# Tuning a nanobody against molybdopterin converting factor subunit 1

The target is molybdopterin converting factor subunit 1 from Alteromonas, possibly one domain of the protein. The binder is a nanobody of 116 residues, and changes were tried on it one design after another.

Target sequence: MQVSVQFFAQLREQLGCQRVRIEVTDPASMKDVKDALARHFPDQADVFDSPLLMACNQQLVDGSHQVNASDELALFPPVTGG

Starting binder sequence: EVQLVESGGGQVETGGSLRLSCQASGSLSDYVLIAWFRQRPGKEREFVATIMIESGEPTYGSSVKGRFTISRDNAKSTVYLQMNSLKPEDTAVYYCYAVSDDSSSWGQGTQVTVSS

In silico complex, binder last:
């Protein structure tokens, strides 16, 4: 399935885009989405190993959260230095 | 430029209440989310609560759910954290955190001390 991910704040500059569509295998967790993003952005893969704030449909979630193709996914900069 | 002014911290007895305020520059509609984090002594910053500005949807950390309430006042460009049934383990520096489309910012923090 294909999912859409938005980036905010400093992530937009770091990744060079405001959003991306990526392929993940259904069923997928937010961790699986982060892993797919790390493969999509290999030069910035370390960004996705950091503790990021993540949202699904306007709610903050952790890596275990299950994701659907219609979900609105968002990533925000790390909580601690970066 | 994002500027955040926190207030409302202090010392309170176990079981007491405090309300923290975070006044954000501009209008709240300029932000994607505004959140509260805290740093307990010797610990890393941890998530407390957030409000997604567009929807108004709140999310709470498991340790504070049912005791803390995040809310906002658009006219004052302010987000509040109502902290009830406070425990000594709630002692921390509380930080306001705000995210806009192009930037994010932390407040300077406000100390909350809960005595037994």

Both chains are numbered in sequence from their first residue, so binder numbers do not follow an antibody scheme. Every structure and every outcome below was computed by a model; nothing was measured.

## The site and the starting interface

The binder's three CDR loops, helped by a few framework residues, covered a site of mixed character. Part of it was greasy: target residues Phe8, Leu53, Leu60, Phe76 and Val79. Binder Val32, Leu33 and Val99 lay against Phe76, Tyr97 against Leu53, and Thr50 and Thr59 against Leu60.

The rest was polar. In CDR2, Met52 and Ser55 rested on target Gln58, and Glu57 on Gln59. In CDR3, the backbone of Asp101 hydrogen-bonded to the backbone of Ala9 and also to Arg12, Asp102 formed a salt bridge with Arg12, and Ser104 hydrogen-bonded to Gln10.

Each design below was built on the running best and compared with it. At first, the running best was the starting binder.

## CDR3 against Leu53, Ala9 and Arg12

The first design put methionine in place of Tyr97, glycine in place of Ser100 and isoleucine in place of Ser104. Its predicted engagement of the target waned severely, and the starting binder stayed the running best. Tyr97 had rested on Leu53, Ser100 had grazed Phe8 and Ala9, and Ser104 had bonded to Gln10. The model could not place the variant reliably, so its new contacts cannot be read. Methionine's lack of an aromatic ring may have hurt, but the three changes cannot be separated.

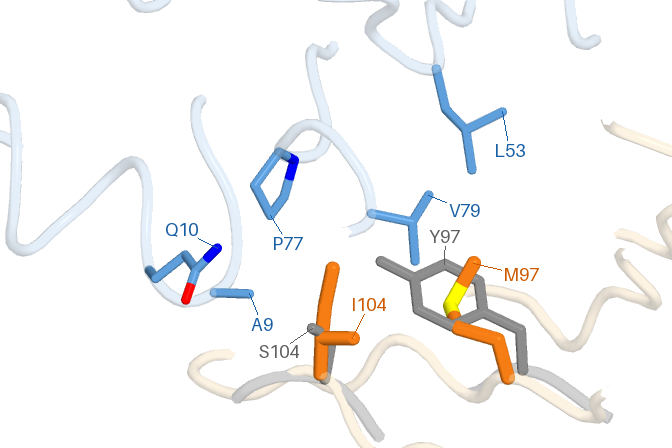
Isoleucine in place of Ser104 and methionine in place of Tyr97, with the old side chains in gray, the new ones in orange and target residues Ala9, Gln10, Leu53, Pro77 and Val79 in blue. These views use one predicted model apiece and draw its polar contacts as dashes; the discussion ignores those that don't recur across predictions.

With glycine in place of Leu33, serine in place of Thr59 and serine in place of Asp101, the binder was predicted to bind far less tightly, and it was set aside. Leu33 had covered Phe76, Thr59 had touched Leu60, and Asp101 had held Ala9 and Arg12 through its backbone. No dependable pose emerged. Glycine has no side chain to cover Phe76, which is a likely part of the trouble, though not a proven one.

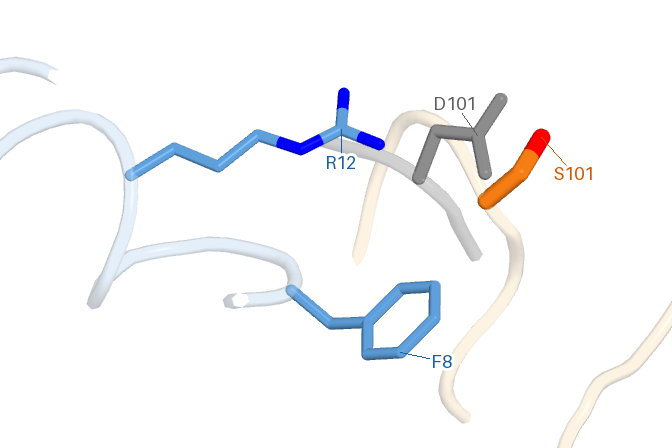
Serine in place of Asp101, near target residues Phe8 and Arg12.

The model said that proline in place of Tyr97, made alone, greatly weakened the interface, so tyrosine stayed. This time the predicted loss belonged to position 97 itself. Tyr97 had lain against Leu53, and the variant gave no trustworthy pose to compare. Proline both removes the ring and stiffens the backbone, and either could plausibly have upset the loop.

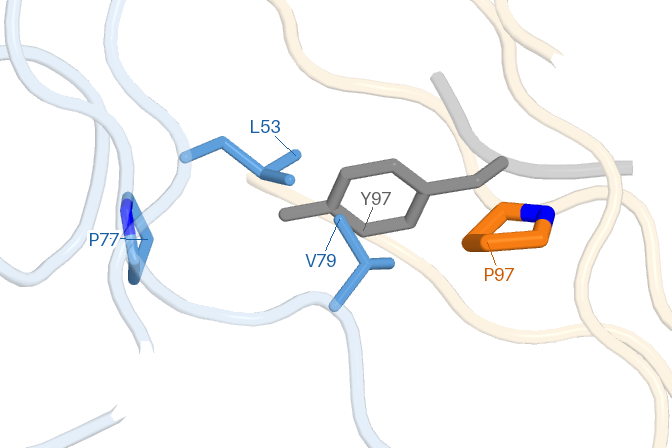
Proline in place of Tyr97, near target residues Leu53, Pro77 and Val79.

Next came asparagine in place of Asp101, a variant predicted to bind about as tightly as the running best; it was not carried forward. The backbone bonds to Ala9 and Arg12 both survived, and the asparagine also rested against Arg12. Because the original bonds came from the backbone, a modest side-chain swap could probably leave them alone.

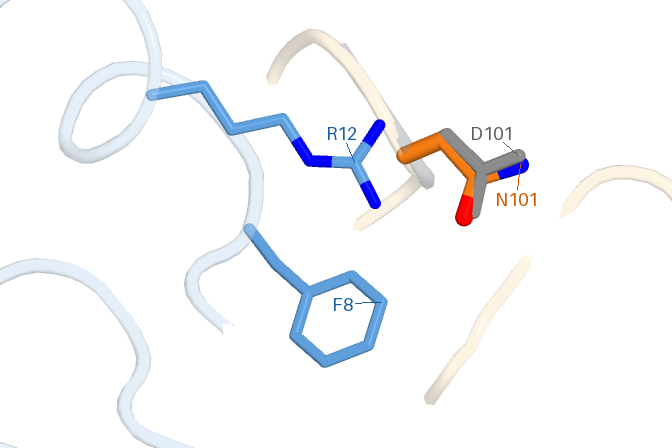
Asparagine in place of Asp101, near target residues Phe8 and Arg12.

## CDR2 at the glutamines, CDR3 at the arginine

The short version for glutamine in place of Glu57: likely no change in binding, by the model's reckoning, and the running best stood. Glu57 had rested on target Gln59, whereas the new glutamine only brushed Gln58. The swap removed a charge but kept a polar side chain of similar size, which may be why little was predicted to change beside two uncharged glutamines.

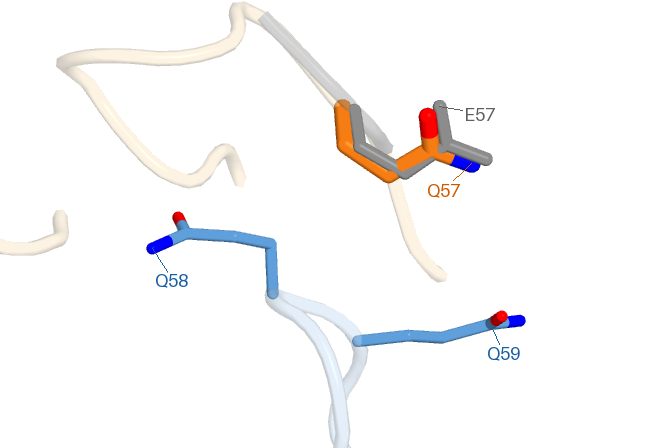
Glutamine in place of Glu57, near target residues Gln58 and Gln59.

Predicted engagement of the target by the variant with glutamic acid in place of Asp101 persisted essentially unchanged, and the change was not kept. The backbone bonds to Ala9 and Arg12 remained, while the longer side chain now reached Phe8. As with asparagine, the preserved backbone bonds offer a reasonable explanation for the level result.

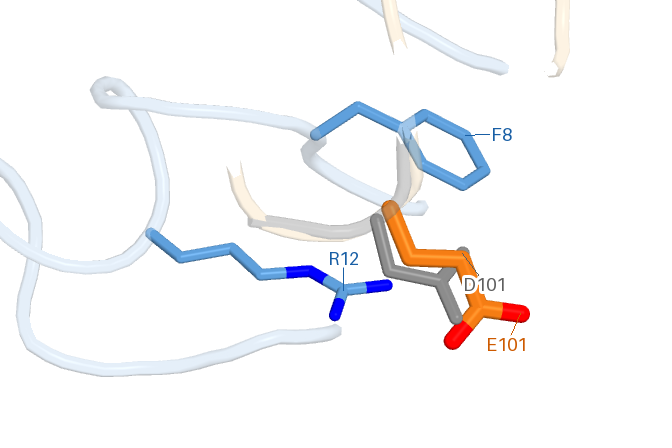
Glutamic acid in place of Asp101, near target residues Phe8 and Arg12.

With isoleucine in place of Leu33, methionine in place of Val99 and alanine in place of Ser104, the binder was predicted to bind far less tightly, and none of the three was kept. Leu33 and Val99 had both covered Phe76, and Ser104 had bonded to Gln10. The first two replacements were still greasy, and the old contacts do not explain so large a drop. The variant's own pose was too uncertain to help.

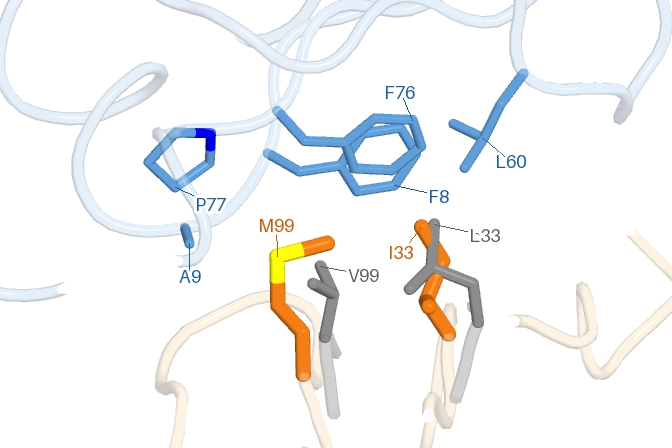
Methionine in place of Val99 and isoleucine in place of Leu33, near target residues Phe8, Ala9, Leu60, Phe76 and Pro77.

The model said that glutamine in place of Glu54, isoleucine in place of Asp102 and phenylalanine in place of Ser104 together weakened the interface, a plain loss, and the running best was unchanged. Glu54 had made only slight contact with Gln58, Asp102 had paired with Arg12, and Ser104 had bonded to Gln10. The new contacts could not be read with any assurance. Uncharged isoleucine cannot form a salt bridge with Arg12, a probable cost, although three changes were made at once.

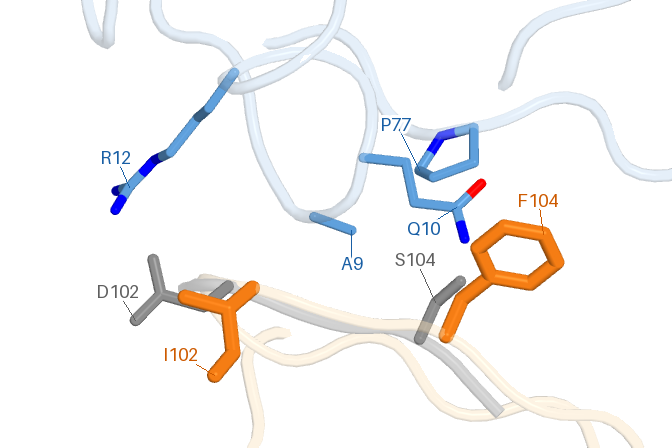
Phenylalanine in place of Ser104 and isoleucine in place of Asp102, near target residues Ala9, Gln10, Arg12 and Pro77.

## The CDR3 serines and the greasy patch

The next variant had asparagine in place of Ser100, glycine in place of Ser103 and glycine in place of Ser104. It was predicted to bind far less tightly than the running best, and was dropped. Ser100 and Ser103 had made only light contact around Phe8, Ala9 and Gln10, while Ser104 had bonded to Gln10. The model did not settle on a pose. Two added glycines may have left the loop too flexible, but that is only a guess for the group.

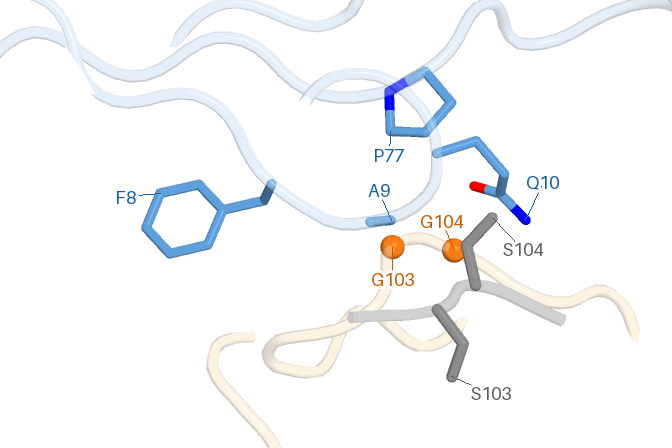
Glycine in place of Ser104 and glycine in place of Ser103, laid onto the earlier design's pose near target residues Phe8, Ala9, Gln10 and Pro77.

The short version for isoleucine in place of Thr59, serine in place of Tyr97 and aspartic acid in place of Ser100: likely much worse binding, as modelled, and no change was kept. Thr59 had touched Leu60, Tyr97 had covered Leu53, and Ser100 had grazed Phe8 and Ala9. No new contacts could be trusted. Small, polar serine offers little to greasy Leu53, which may account for part of the loss.

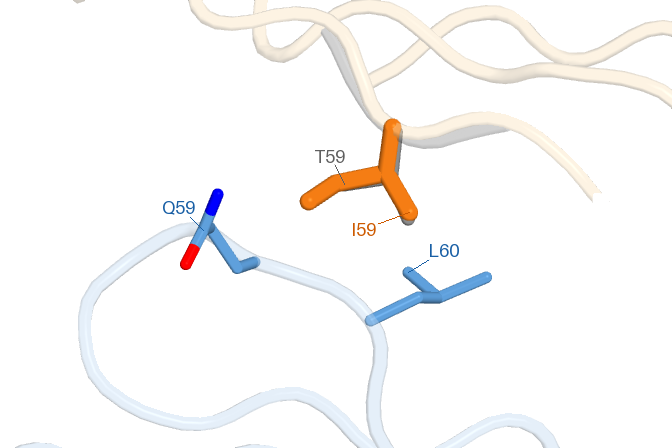
Isoleucine in place of Thr59, laid onto the earlier design's pose near target residues Gln59 and Leu60.

With isoleucine in place of Thr50, histidine in place of Tyr97 and arginine in place of Ser104, predicted engagement of the target waned severely, and the running best held. Thr50 had rested on Leu60, Tyr97 on Leu53, and Ser104 had bonded to Gln10. Again the placement was unreliable. Arginine brought a positive charge to a region that already holds the target's Arg12, a plausible source of repulsion, but not an isolated one.

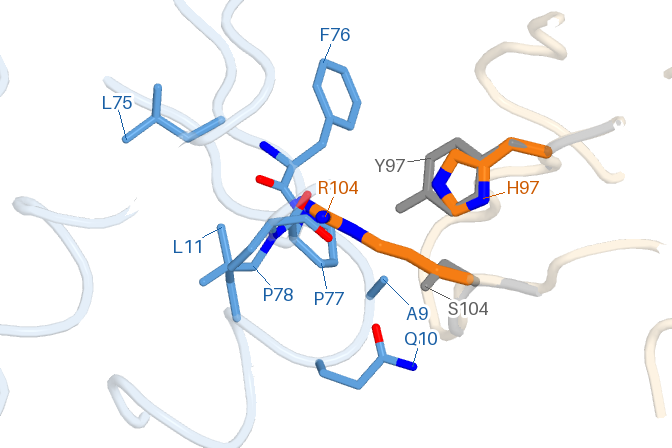
Arginine in place of Ser104 and histidine in place of Tyr97, laid onto the earlier design's pose near target residues Ala9, Gln10, Leu11, Leu75, Phe76, Pro77 and Pro78.

With tyrosine in place of Leu33, asparagine in place of Ser100 and glycine in place of Ser103, the binder was predicted to bind far less tightly, and it was discarded. Leu33 had covered Phe76, and the two serines had made light contacts. With no dependable pose, tyrosine's effect stayed hidden. The changes at 100 and 103 had also appeared together in an earlier large loss, so suspicion falls on them as much as on tyrosine.

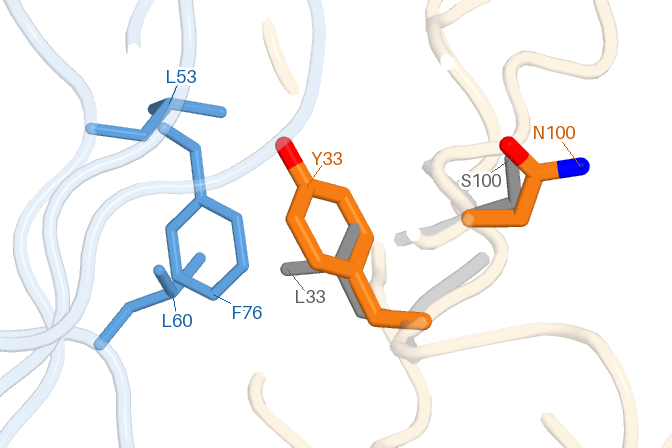
Tyrosine in place of Leu33 and asparagine in place of Ser100, near target residues Leu53, Leu60 and Phe76.

## CDR2 across Gln58, Gln59 and Leu60

The model said that asparagine in place of Glu57, made alone, strengthened the interface with the target, and this variant became the running best. Glu57 had merely rested on Gln59. The new asparagine's side chain hydrogen-bonded to the backbone of target Gln58, while two neighbours also gained bonds to Gln59: Pro58 through its backbone and Thr59 through its side chain. Glutamine, with the same amide on a longer arm, had been predicted level here, so the shorter reach probably matters.

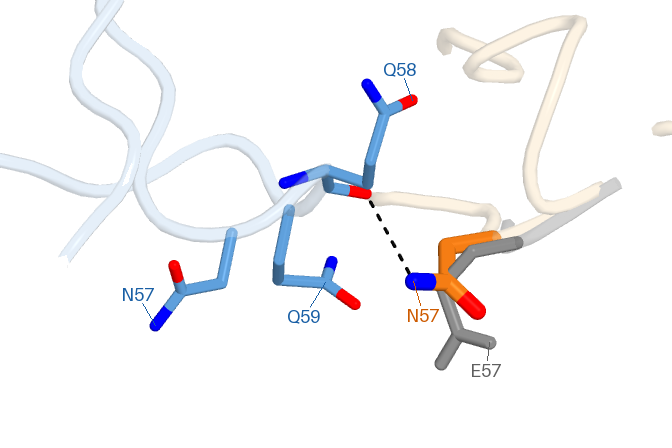
Asparagine in place of Glu57, near target residues Asn57, Gln58 and Gln59.

On that new base, phenylalanine in place of Met52 gave a variant predicted to bind about as tightly as the running best, so Met52 stayed for the time being. Methionine had touched only Gln58; phenylalanine spread over Ala55, Gln58, Gln59, Leu60 and Phe76. Nearby, Ser55 exchanged its bond to the backbone of Gln58 for others to the same residue, Asp101 gained a salt bridge with Arg12, and Pro58 lost its bond to Gln59. These contacts do not explain why the broader coverage brought no predicted gain.

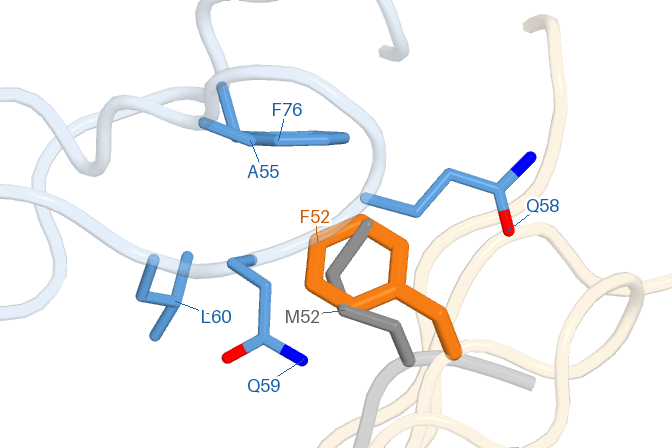
Phenylalanine in place of Met52, near target residues Ala55, Gln58, Gln59, Leu60 and Phe76.

The short version for phenylalanine in place of Leu33, phenylalanine in place of Met52 and aspartic acid in place of Ser104: likely better binding, on the model's prediction, and all three were carried forward. Phe33 still covered Phe76, Phe52 made the same broad contacts as before, and Asp104 gave up the bond to Gln10 and rested on Ala9. Thr59 lost its bond to Gln59, and Phe37 its contact with Leu53. Since phenylalanine at 52 had been level alone, the gain probably needed Phe33, Asp104 or the combination.

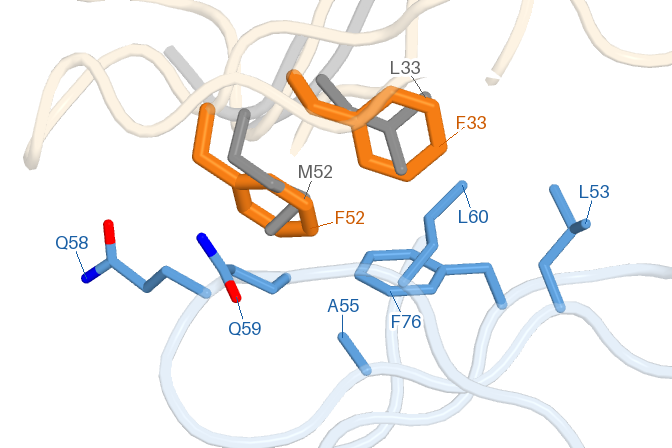
Phenylalanine in place of Met52 and phenylalanine in place of Leu33, near target residues Leu53, Ala55, Gln58, Gln59, Leu60 and Phe76.

With lysine in place of Ser55, isoleucine in place of Pro58 and phenylalanine in place of Ser103, predicted engagement of the target intensified, and the trio joined the running best. Lys55 kept its backbone bond to Gln58 and its contact there, but lost serine's side-chain bond. Ile58 gained a backbone bond to Gln59, and Thr59 regained its own. Phe103, like the serine before it, only grazed Ala9. The visible gains lay in CDR2, yet the credit cannot be divided among the three changes.

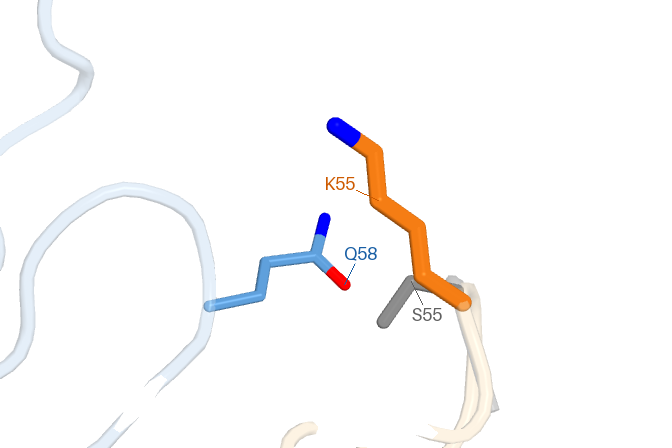
Lysine in place of Ser55, near target residue Gln58.

## CDR3 beside Ala9 and Leu53

With isoleucine in place of Phe103, the binder was predicted to bind just as tightly, and phenylalanine was retained. Both side chains made only a light contact with Ala9. Both are also greasy, so the model probably had little reason to separate them.

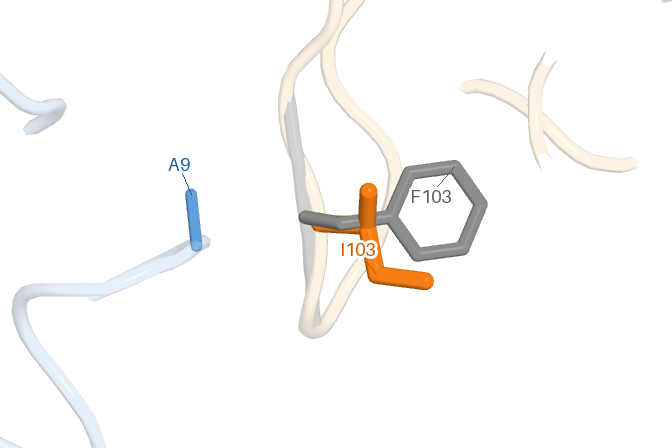
Isoleucine in place of Phe103, near target residue Ala9.

The model said that tryptophan in place of Tyr97 weakened the interface, a plain loss, and tyrosine stayed. In the running best, Tyr97 only skimmed Leu53 and Pro77, whereas tryptophan lay more fully against Leu53 and Val79. Judged by contacts alone, this should have helped, so they do not explain the result. Tryptophan's extra bulk may have strained the loop.

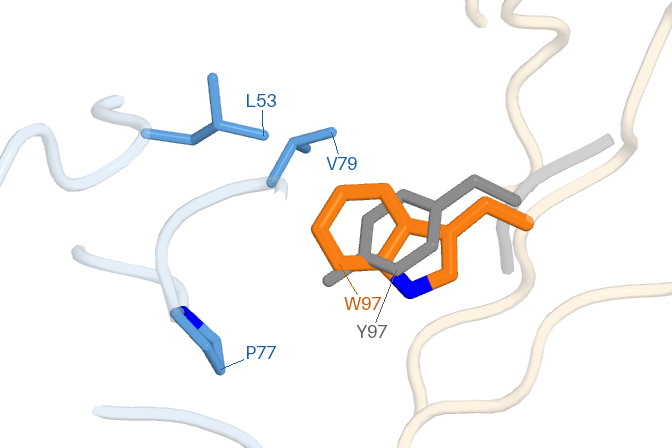
Tryptophan in place of Tyr97, near target residues Leu53, Pro77 and Val79.

Proline in place of Phe103 gave a variant predicted to bind far less tightly than the running best, and it was rejected. Proline still grazed Ala9, but the damage appeared next door: Asp101 lost its backbone bond to Ala9 and its contact with Arg12, and Asp102 lost its salt bridge with Arg12. Proline's rigid backbone probably disturbed the shape of the loop that presents these residues.

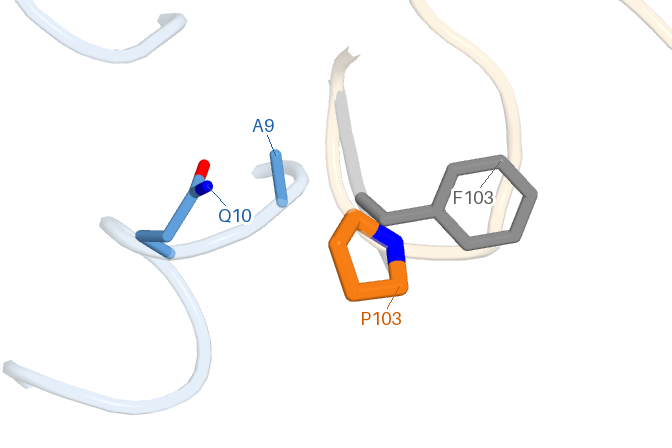
Proline in place of Phe103, near target residues Ala9 and Gln10.

The overall best was therefore the design with Phe33, Phe52, Lys55, Asn57, Ile58, Phe103 and Asp104, predicted to bind far more tightly than the starting binder.

Final binder sequence: EVQLVESGGGQVETGGSLRLSCQASGSLSDYVFIAWFRQRPGKEREFVATIFIEKGNITYGSSVKGRFTISRDNAKSTVYLQMNSLKPEDTAVYYCYAVSDDFDSWGQGTQVTVSS

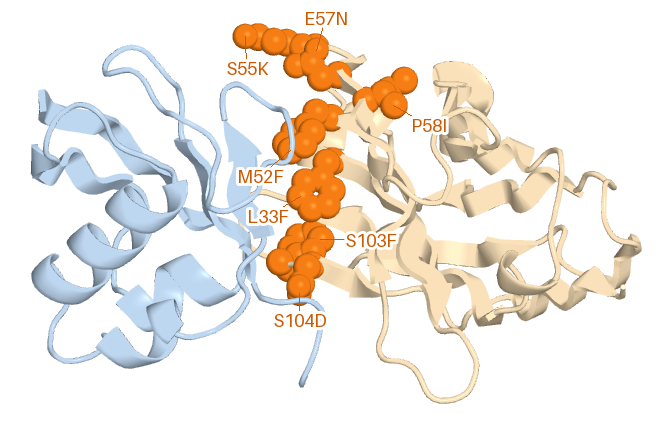
The whole final complex, with the target in pale blue, the binder in pale orange and the side chains that differ from the start as orange spheres.

## What this target wants from a binder

The predictions favor greasy side chains over the patch formed by Phe8, Ala55, Leu60 and Phe76. Binder Val32, Phe33, Phe52 and Val99 filled that role in the final design. Phenylalanine at 33 came in with a winning group, and at 52 it was level alone, so neither has proven credit. Glycine, isoleucine and tyrosine at 33 appeared only in losing groups, which leaves them doubtful rather than excluded.

Facing target Gln58 and Gln59, the predictions favor polar side chains and available backbone bonds. Asparagine at 57 is the clearest lesson, since it was predicted to help by itself while glutamine did not. Lysine at 55 and isoleucine at 58 arrived together, so their separate worth is unknown.

Near Ala9 and Arg12, the predictions favor a CDR3 loop whose backbone can reach both. Position 101 tolerated asparagine and glutamic acid, suggesting that its backbone matters more than its exact side chain. An acid at 102 suits Arg12, although its loss was tested only within a group. Aspartic acid at 104 also belonged to a winning group, while isoleucine, alanine, phenylalanine, glycine and arginine there all appeared in losing ones.

Two cautions rest on single changes. At 97, tyrosine is best kept: proline and tryptophan each did worse alone, and every group that replaced it lost too. At 103, phenylalanine and isoleucine were predicted equal, but proline should be avoided, because it cost the neighbouring residues their hold on Ala9 and Arg12.